Student: The target is a DUF1488 family protein from Rhizorhabdus, or possibly one domain of it: MNHRPAGGIEIFPATAGWATDEDGIRVQGRSAEGPFTVLITRAGLAALVGRDRCELSASMAWTLFERFSAKIAALIEREHAARPASSIRIDYADVERVG

The starting antibody Fv is: VH: QVQLPESGPRLVKPSETLSLTCSVSGESISSRNRAWTWIRQHPGKGLEWIGNIYHRGNTNYSPSLKTRLTISIDTSKNQFYLRLNSATAADTAVYYCARGRRLLIPELTPRYYFDVWGQGTTVTVSS VL: DIVMTQSPLSLPVTPGEPASISCRSSQSLQDSEGSDYLDWYLQKPGQSPQLLIYLADLQFSGVPDRFSGSGSGTYFTLKISRVEAEDVGVYYCMQNFQTPYTFGQGTKVEIK

Structure prediction before any mutation:
């Protein structure tokens, strides 16, 4: 049987909300090891399109989160595989390392 | 504020080498995910991408210019350069340097948009 | 090389009215994830080009909301919802899907 190995994670977009104290979007996920949370900072979202945090409003951060959901899911999967944890933070530097 | 002034001789004789400098201020030329780019505009015509260089020195060149074209970088001076050998009247143009910013990470193929442009410098190739 | 074809080449406009510019590519600019690699630039008289729209429909920082981009694949549109006098100049689409990056021939927008 040929399954798509998705890294074993699932993201629940309906749980996404703005985390004012963390300046980013918090969303719930689940892996074979249990539930986890992801915080994607506004700076991390800005990095996807080569911008700085100060150039990105919260409204635009939501737009990027929704528009690039597949790329964001792949990034979450990569970070989860590298550092399995119940809480994952994706910031500017985490996104910028690609290249 | 990032700025990219172009400089170099404004008159070049046919068969000579066209040489330009782009001086980068406001950020390090060694910043990750940048493509330091040359673009030109012929009189009364549109824009033509010439090529780019990355901070580590690797380049992409327009196929139409590749045999005559060298783009180089000097990170200690925060500058990158254009050399176009065997100039002809067809090389008369306004030359811009531009900063390319990386799109969509992760991607196998790096792609760039140009968010900062120099003011442009006119180079005339004439006897 | 990807050929970019703009229409119209000249666009006289009345201030306050909408304007629309189209751009067609000789091949798809869309990657496997559905992103379209198409930029719009404006060159105002006597100035360097400036970025308006990237990734087909994302407004660049500081660009007025009246500018919007749309389209996918091989056909793209830049719209100005209410043209202002400062919007005159030459508009270029550019593909950055593959090197060499190539521009459309430009659309000159003027107040009539």
């Amino acid at each position: 049987m040929n399954h798509r190995p998705a890294g074993g994670i699932e993201i629940f977009p309906a749980t996404a909300g703005w985390a004012t104290d963390e300046d980013g979007i918090r969303v719930q996920g689940r892996s074979a090891e249990g539930p986890f949370t992801v915080l994607i900072t506004r700076a991390g979202l800005a990095a996807l399109v080569g911008r700085d945090r100060c150039e990105l409003s919260a409204s635009m951060a939501w737009t990027l989160f929704e528009r690039f959901s597949a790329k964001i899911a792949a990034l979450i999967e990569r970070e989860h595989a590298a550092r399995p944890a119940s809480s994952i933070r994706i910031d500017y530097a985490d996104v910028e390392r690609v290249g | 504020q990032v700025q990219l002034p172009e400089s170099g001789p404004r008159l070049v004789k046919p068969s000579e080498t066209l040489s330009l400098t782009c001086s980068v201020s406001g950020e390090s030329i060694s910043s990750r995910n940048r493509a330091w780019t040359w673009i030109r505009q012929h009189p009364g015509k549109g824009l033509e991408w010439i090529g780019n260089i990355y901070h580590r020195g690797n380049t992409n060149y327009s196929p139409s210019l590749k045999t005559r074209l060298t783009i180089s970088i000097d990170t200690s001076k925060n500058q990158f350069y254009l050399r176009l050998n065997s100039a002809t009247a067809a090389d008369t143009a306004v030359y811009y340097c531009a900063r390319g910013r990386r799109l969509l990470i992760p991607e196998l193929t790096p792609r760039y948009y140009f968010d900062v442009w120099g003011q442009g410098t006119t180079v005339t190739v004439s006897s | 090389d990807i050929v970019m074809t703009q229409s119209p080449l000249s666009l006289p406009v009345t201030p306050g009215e909408p304007a629309s510019i189209s751009c067609r590519s000789s091949q798809s600019l869309q990657d496997s994830e559905g992103s379209d690699y198409l930029d719009w630039y404006l060159q105002k008289p006597g100035q360097s080009p400036q970025l308006l729209i990237y990734l087909a429909d994302l407004q660049f920082s500081g660009v007025p909301d009246r500018f919007s981009g749309s389209g996918s694949g091989t056909y793209f549109t830049l719209k100005i919802s209410r043209v202002e006098a400062e919007d005159v100049g030459v508009y270029y689409c550019m593909q950055n899907f593959q090197t060499p990056y190539t521009f459309g021939q430009g659309t000159k927008v003027e107040i009539k």

Where do they meet?

Tutor: On a mostly helical surface. Target residues A47 to R51 lie alongside VH CDR-H3, R67, F68 and K71 face the VL loops, and the site extends to L75, R78 and the end of the chain, around E96 to G99. Numbering is sequential along each chain, and residues without a VH or VL label are the target's. All structures and binding effects here are model predictions, not experimental findings. Each variant is compared with the template, the best design so far.

Student: VH L103, in CDR-H3, only grazes L48. What does L103F do?

Tutor: Predicted binding is about the same, so the template stays. The phenylalanine also just brushes L48, which suggests the extra bulk finds little to grip.

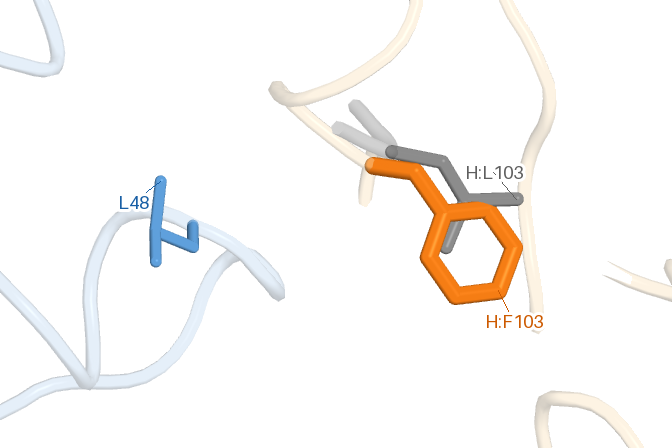
VH L103F beside target L48, with the old side chain in gray, the new one in orange and the target's residues in blue. Each close-up shows one of several predicted models, with close polar atoms joined by dashes; some don't hold up in repeat predictions, and the text doesn't count them.

Student: VH E107, in the same loop, forms a salt bridge with K71. What about E107F?

Tutor: That is expected to enhance affinity, and it becomes the template. The ring lies against R78 and V98, the backbone hydrogen-bonds to that of V98, and VH P106 gains contact with L48. Covering this surface seems to be worth more than an exposed ion pair.

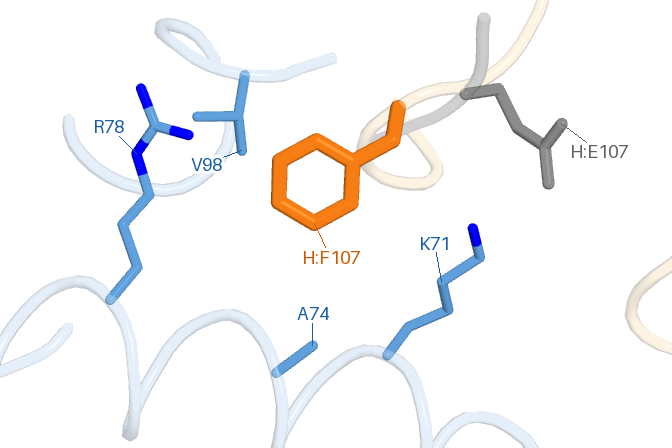
VH E107F with target K71, A74, R78 and V98.

Student: Next door, VH L108 rests against K71. How does L108K fare?

Tutor: It scores below the template. The lysine makes no lasting target contact, and VH P106 loses its hold on L48 and K71. Leucine can lie along the hydrocarbon stem of K71, whereas another positive charge is probably repelled.

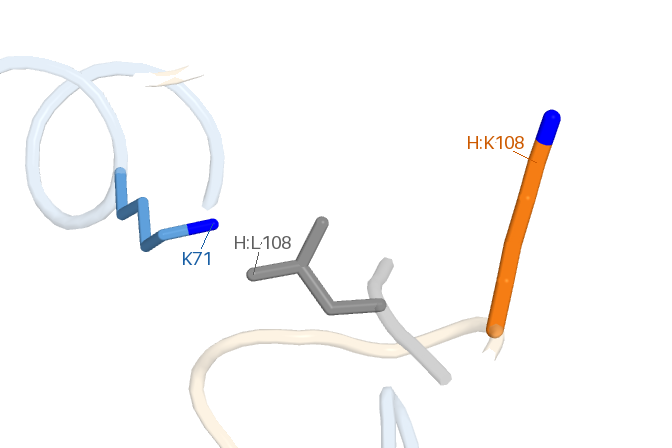
VH L108K with target K71.

Student: Take VH L104N together with VL E33D. The leucine touches A47, E96 and G99 and shares a backbone hydrogen bond with L48. The glutamate, in CDR-L1, leans on K71.

Tutor: Predicted binding is much stronger, and both edits enter the template. VH N104 keeps the backbone bond with L48 and adds a hydrogen bond to the A47 backbone, while VL D33 stays against K71. VH N33 also gains a hydrogen bond to Y92. A small polar residue may suit the exposed backbone at A47, but this variant cannot divide the credit between the edits.

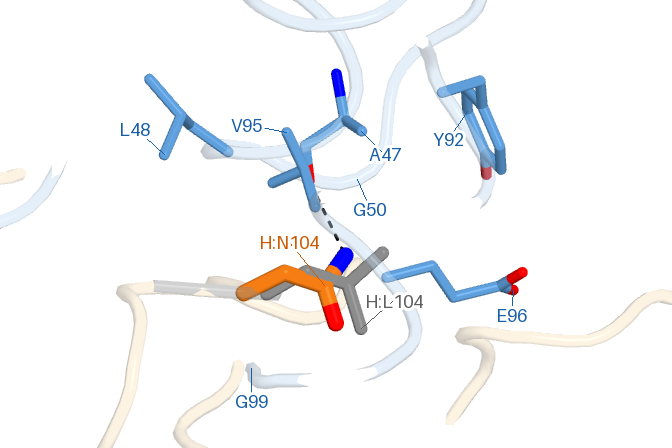
VH L104N with target A47, L48, G50, Y92, V95, E96 and G99.

Student: What about VH L108Y with VH Y113E? L108 contacts K71. Y113, also in CDR-H3, sits against V49 and hydrogen-bonds to its backbone and to R51.

Tutor: The pair scores far below the template. The complex cannot be placed with confidence, so there are no new contacts to read. Losing the ring at V49 could be responsible, but so could the added bulk at VH 108.

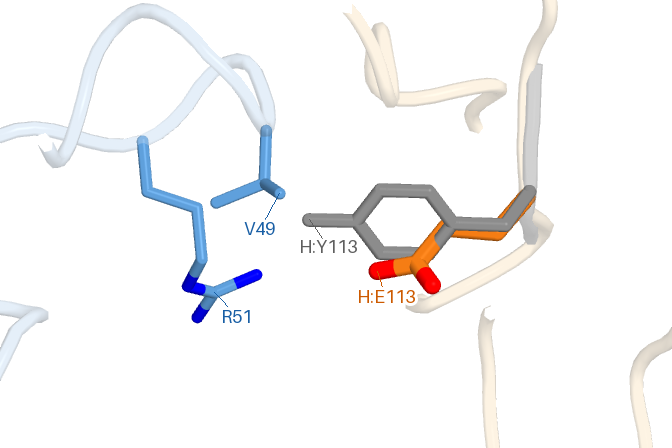
VH Y113E, laid onto the template's pose, with target V49 and R51.

Student: VH N104 hydrogen-bonds to the backbones of A47 and L48. And if the edit is N104F?

Tutor: That is expected to reduce affinity sharply. Phenylalanine touches A47, L48, G50, E96 and G99, but the hydrogen bond to A47 disappears, as does the one from VH N33 to Y92. Like the original leucine, it offers no polar side chain, and broader contact apparently cannot make up for that.

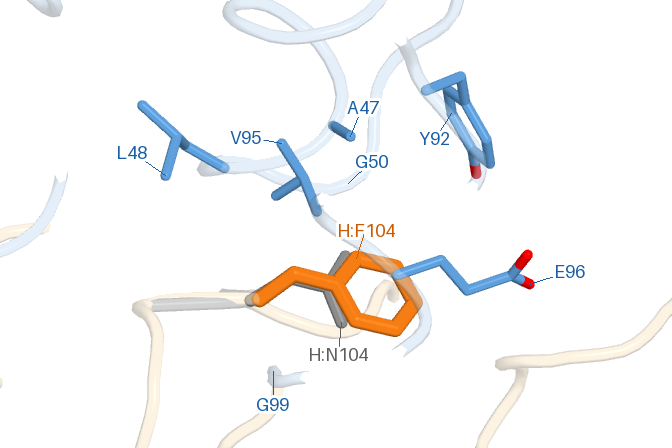
VH N104F with target A47, L48, G50, Y92, V95, E96 and G99.

Student: VH I105 nestles against L48 and F68. What happens with I105R?

Tutor: Predicted binding is far weaker. The arginine only skims K71, V98 and G99, and its neighbours slip too, VH P106 from L48 and VH F107 from L75. A long cation is probably a poor fit for a hydrophobic patch beside a lysine.

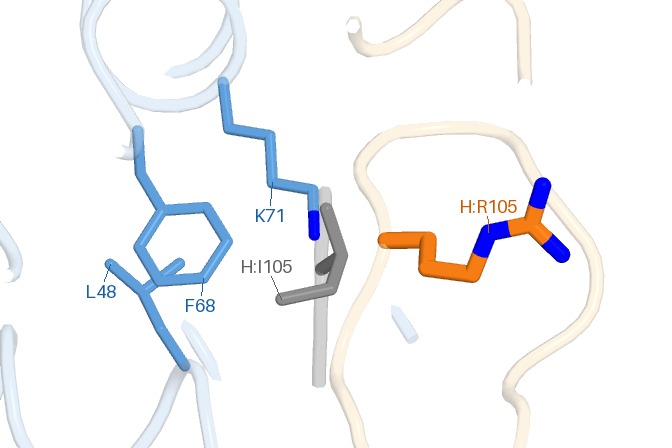
VH I105R with target L48, F68 and K71.

Student: VL S35, in CDR-L1, makes only faint contact with R67 and F68. How about S35D?

Tutor: It scores far below the template, although the aspartate forms salt bridges with R67 and K71 and touches F68. The contacts do not explain this. Stripping water from a charge in an already acidic loop may cost more than the bridges return.

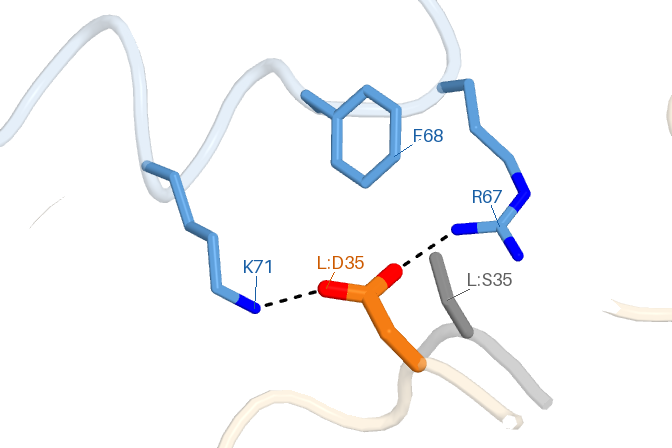
VL S35D with target R67, F68 and K71.

Student: Back to VH Y113, with its contacts to V49 and R51. What does Y113T do?

Tutor: Predicted binding is much weaker, and no reliable arrangement of the complex emerges. Threonine has a hydroxyl too, but it probably lacks both the reach and the broad face of tyrosine.

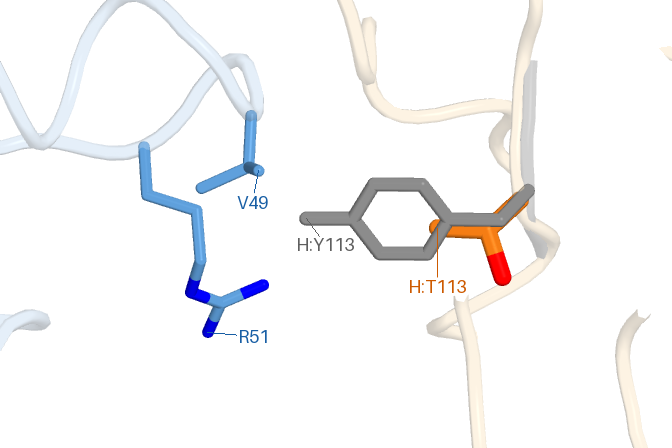
VH Y113T, laid onto the template's pose, with target V49 and R51.

Student: VL Y54 is a framework residue lying against V49. What about Y54D?

Tutor: Expect it to reduce affinity. The aspartate gains a salt bridge with R51 but gives up V49, and the bridge from VH R32 to E96 is lost as well. Nonpolar cover for V49 seems to matter more than a charge partner for R51.

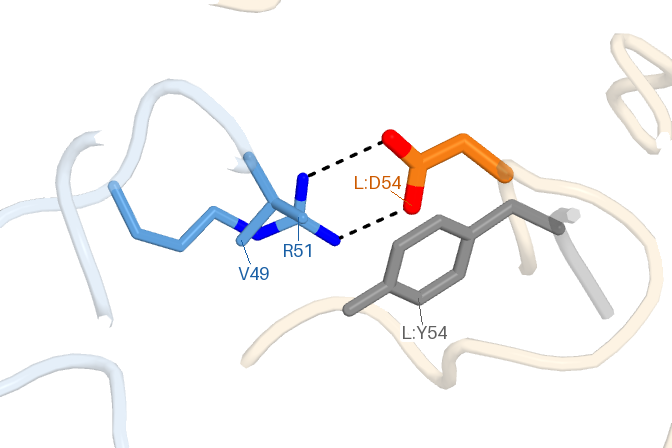
VL Y54D with target V49 and R51.

Student: Suppose VH F107L comes with VL S35E. F107 spans A74, L75, R78 and V98, while S35 lightly brushes R67 and F68.

Tutor: Together they score far below the template. The leucine holds no consistent contact, while the glutamate bridges to R67 and touches F68. Either edit could be to blame: the ring's contacts are gone, and an acid at VL 35 has already fared poorly alone.

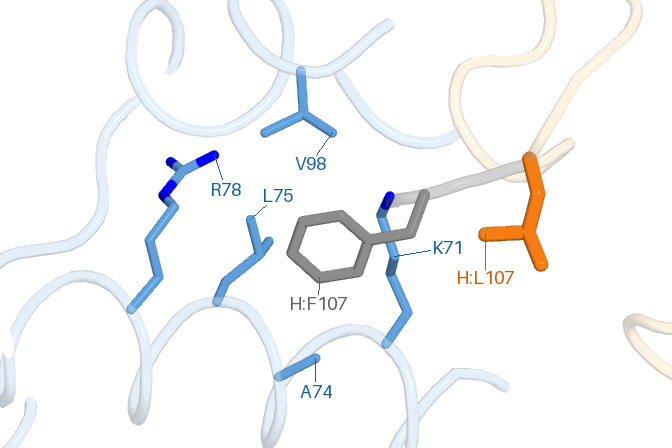
VH F107L with target K71, A74, L75, R78 and V98.

Student: VL L55, in CDR-L2, sits against F68. How does L55Q compare?

Tutor: Predicted binding is weaker. Glutamine makes only glancing contact with R67 and F68. The aromatic ring likely prefers a hydrophobic partner to an amide of similar size.

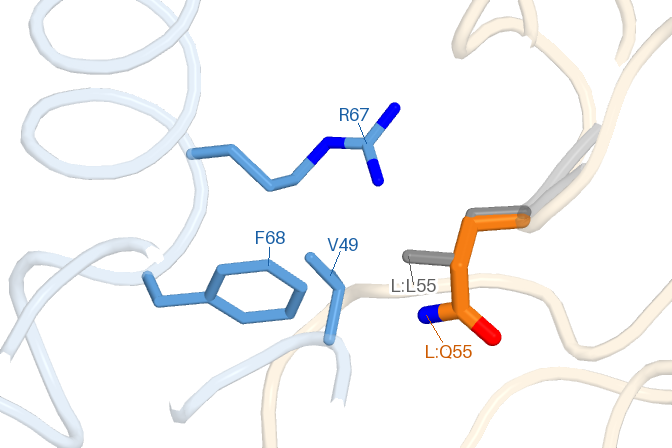
VL L55Q with target V49, R67 and F68.

Student: VH Y113F removes just the hydroxyl from the tyrosine that meets V49 and R51. What follows?

Tutor: It is expected to reduce affinity, though less than threonine. The ring now contacts G50 instead of V49, and the hydrogen bonds from this position to V49 and R51 are gone. The comparison suggests that the ring supports the pose and the hydroxyl helps fix it in place.

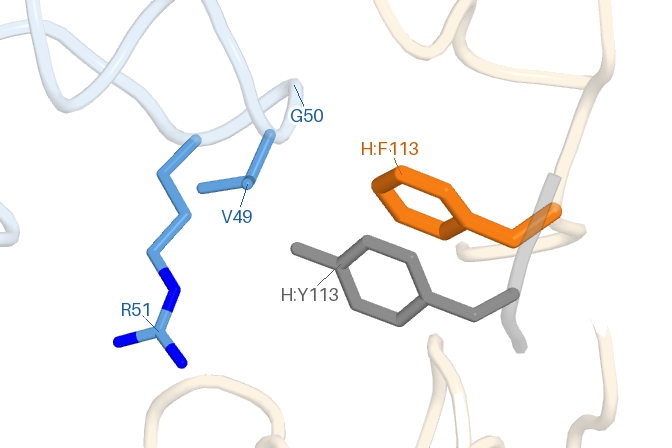
VH Y113F with target V49, G50 and R51.

Student: And VH I105V, which shortens the side chain touching L48 and F68?

Tutor: That scores below the template, though not as far as arginine. Valine keeps F68 and meets K71, but loses L48. Being hydrophobic seems insufficient without the length to span the patch.

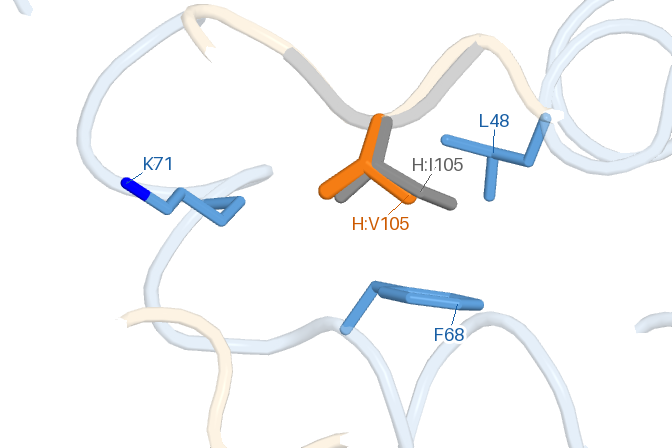
VH I105V with target L48, F68 and K71.

Student: VL D33 lies against K71. What does D33Q do?

Tutor: Predicted binding is far weaker. Glutamine finds no stable contact, and VH I105 and VH F107 lose L48 and L75 respectively. A short acid may help seat the loop beside K71 in a way that a longer, neutral residue cannot.

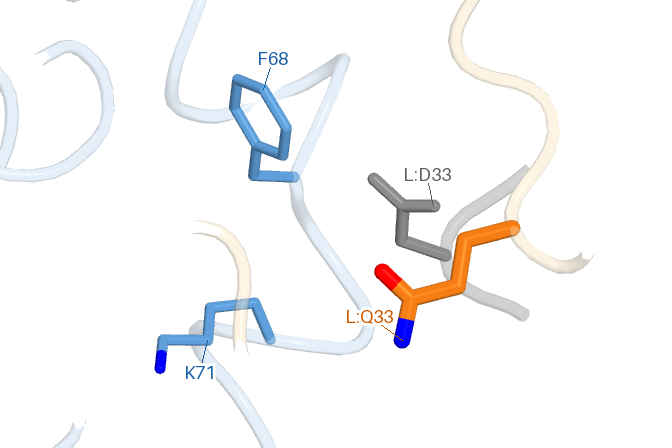
VL D33Q with target F68 and K71.

Student: What if that contact with K71 is tested with VL D33G?

Tutor: The variant scores below the template, by a smaller margin than glutamine. Glycine hardly reaches K71, and VH I105 again loses L48. Both replacements remove the charge, so the acid probably matters, and glutamine's bulk may add a further cost.

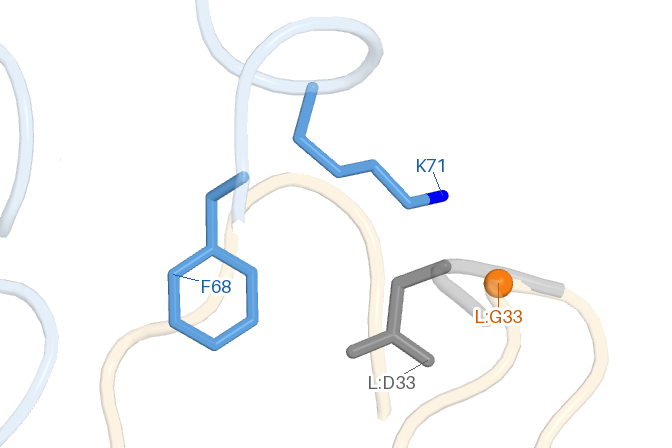
VL D33G with target F68 and K71.

Student: VL F60, in CDR-L2, rests on R51. What about F60W?

Tutor: That is expected to enhance affinity, and it joins the template. Tryptophan keeps the contact with R51, where its larger, electron-rich ring plausibly makes a better partner for the cation. K71 also gains a hydrogen bond from VL S32 and contact with VH I105, so the benefit may not be entirely local.

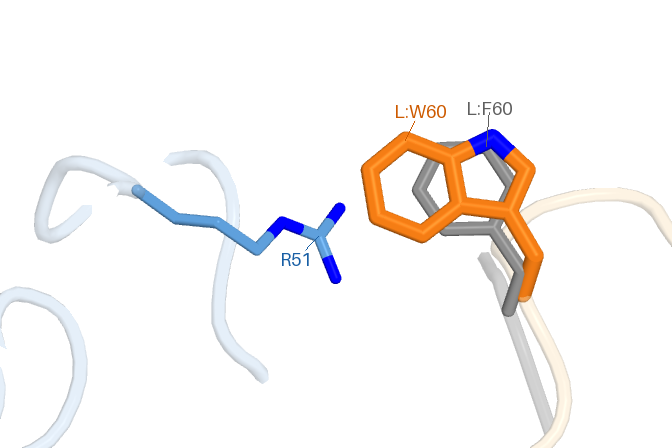
VL F60W with target R51.

Student: Which design comes out best overall?

Tutor: The one carrying VH L104N, VH E107F, VL E33D and VL F60W. Its predicted binding is far stronger than the start's, and its interface is modelled with confidence. Here it is: VH: QVQLPESGPRLVKPSETLSLTCSVSGESISSRNRAWTWIRQHPGKGLEWIGNIYHRGNTNYSPSLKTRLTISIDTSKNQFYLRLNSATAADTAVYYCARGRRLNIPFLTPRYYFDVWGQGTTVTVSS VL: DIVMTQSPLSLPVTPGEPASISCRSSQSLQDSDGSDYLDWYLQKPGQSPQLLIYLADLQWSGVPDRFSGSGSGTYFTLKISRVEAEDVGVYYCMQNFQTPYTFGQGTKVEIK

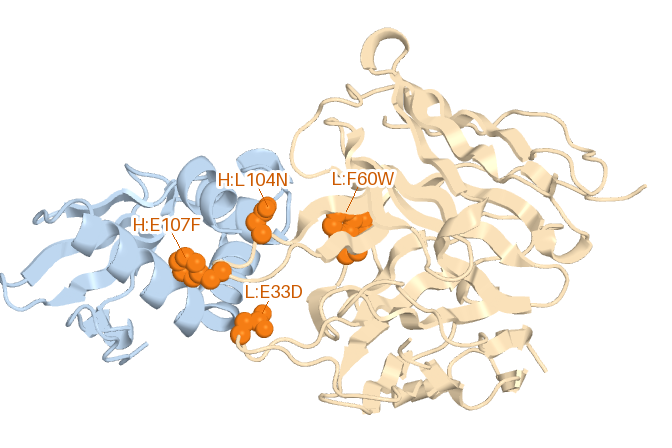
The final complex, with the target in pale blue, the binder in pale orange and the side chains that differ from the start as orange spheres.

Student: So what does this target want from a binder?

Tutor: The predictions favor a CDR-H3 that combines backbone hydrogen bonds with well-fitted nonpolar contact. That means asparagine at VH 104 for the backbone of A47 and L48, isoleucine at VH 105 across L48 and F68, phenylalanine at VH 107 over L75, R78 and V98, and leucine at VH 108 along K71. VH 113 does best as tyrosine, with both ring and hydroxyl at V49.

In VL, they favor aspartate at 33 beside K71, tyrosine at 54 on V49, leucine at 55 on F68 and tryptophan at 60 on R51.

They argue against positive charges at VH 105 and 108, a large ring at VH 104, and smaller or more polar replacements for the residues covering L48, V49 and F68. Although the site is rich in arginine and lysine, new acids at VL 35 and 54 form salt bridges and still weaken predicted binding. Here those basic residues often seem better used as surfaces to lie against.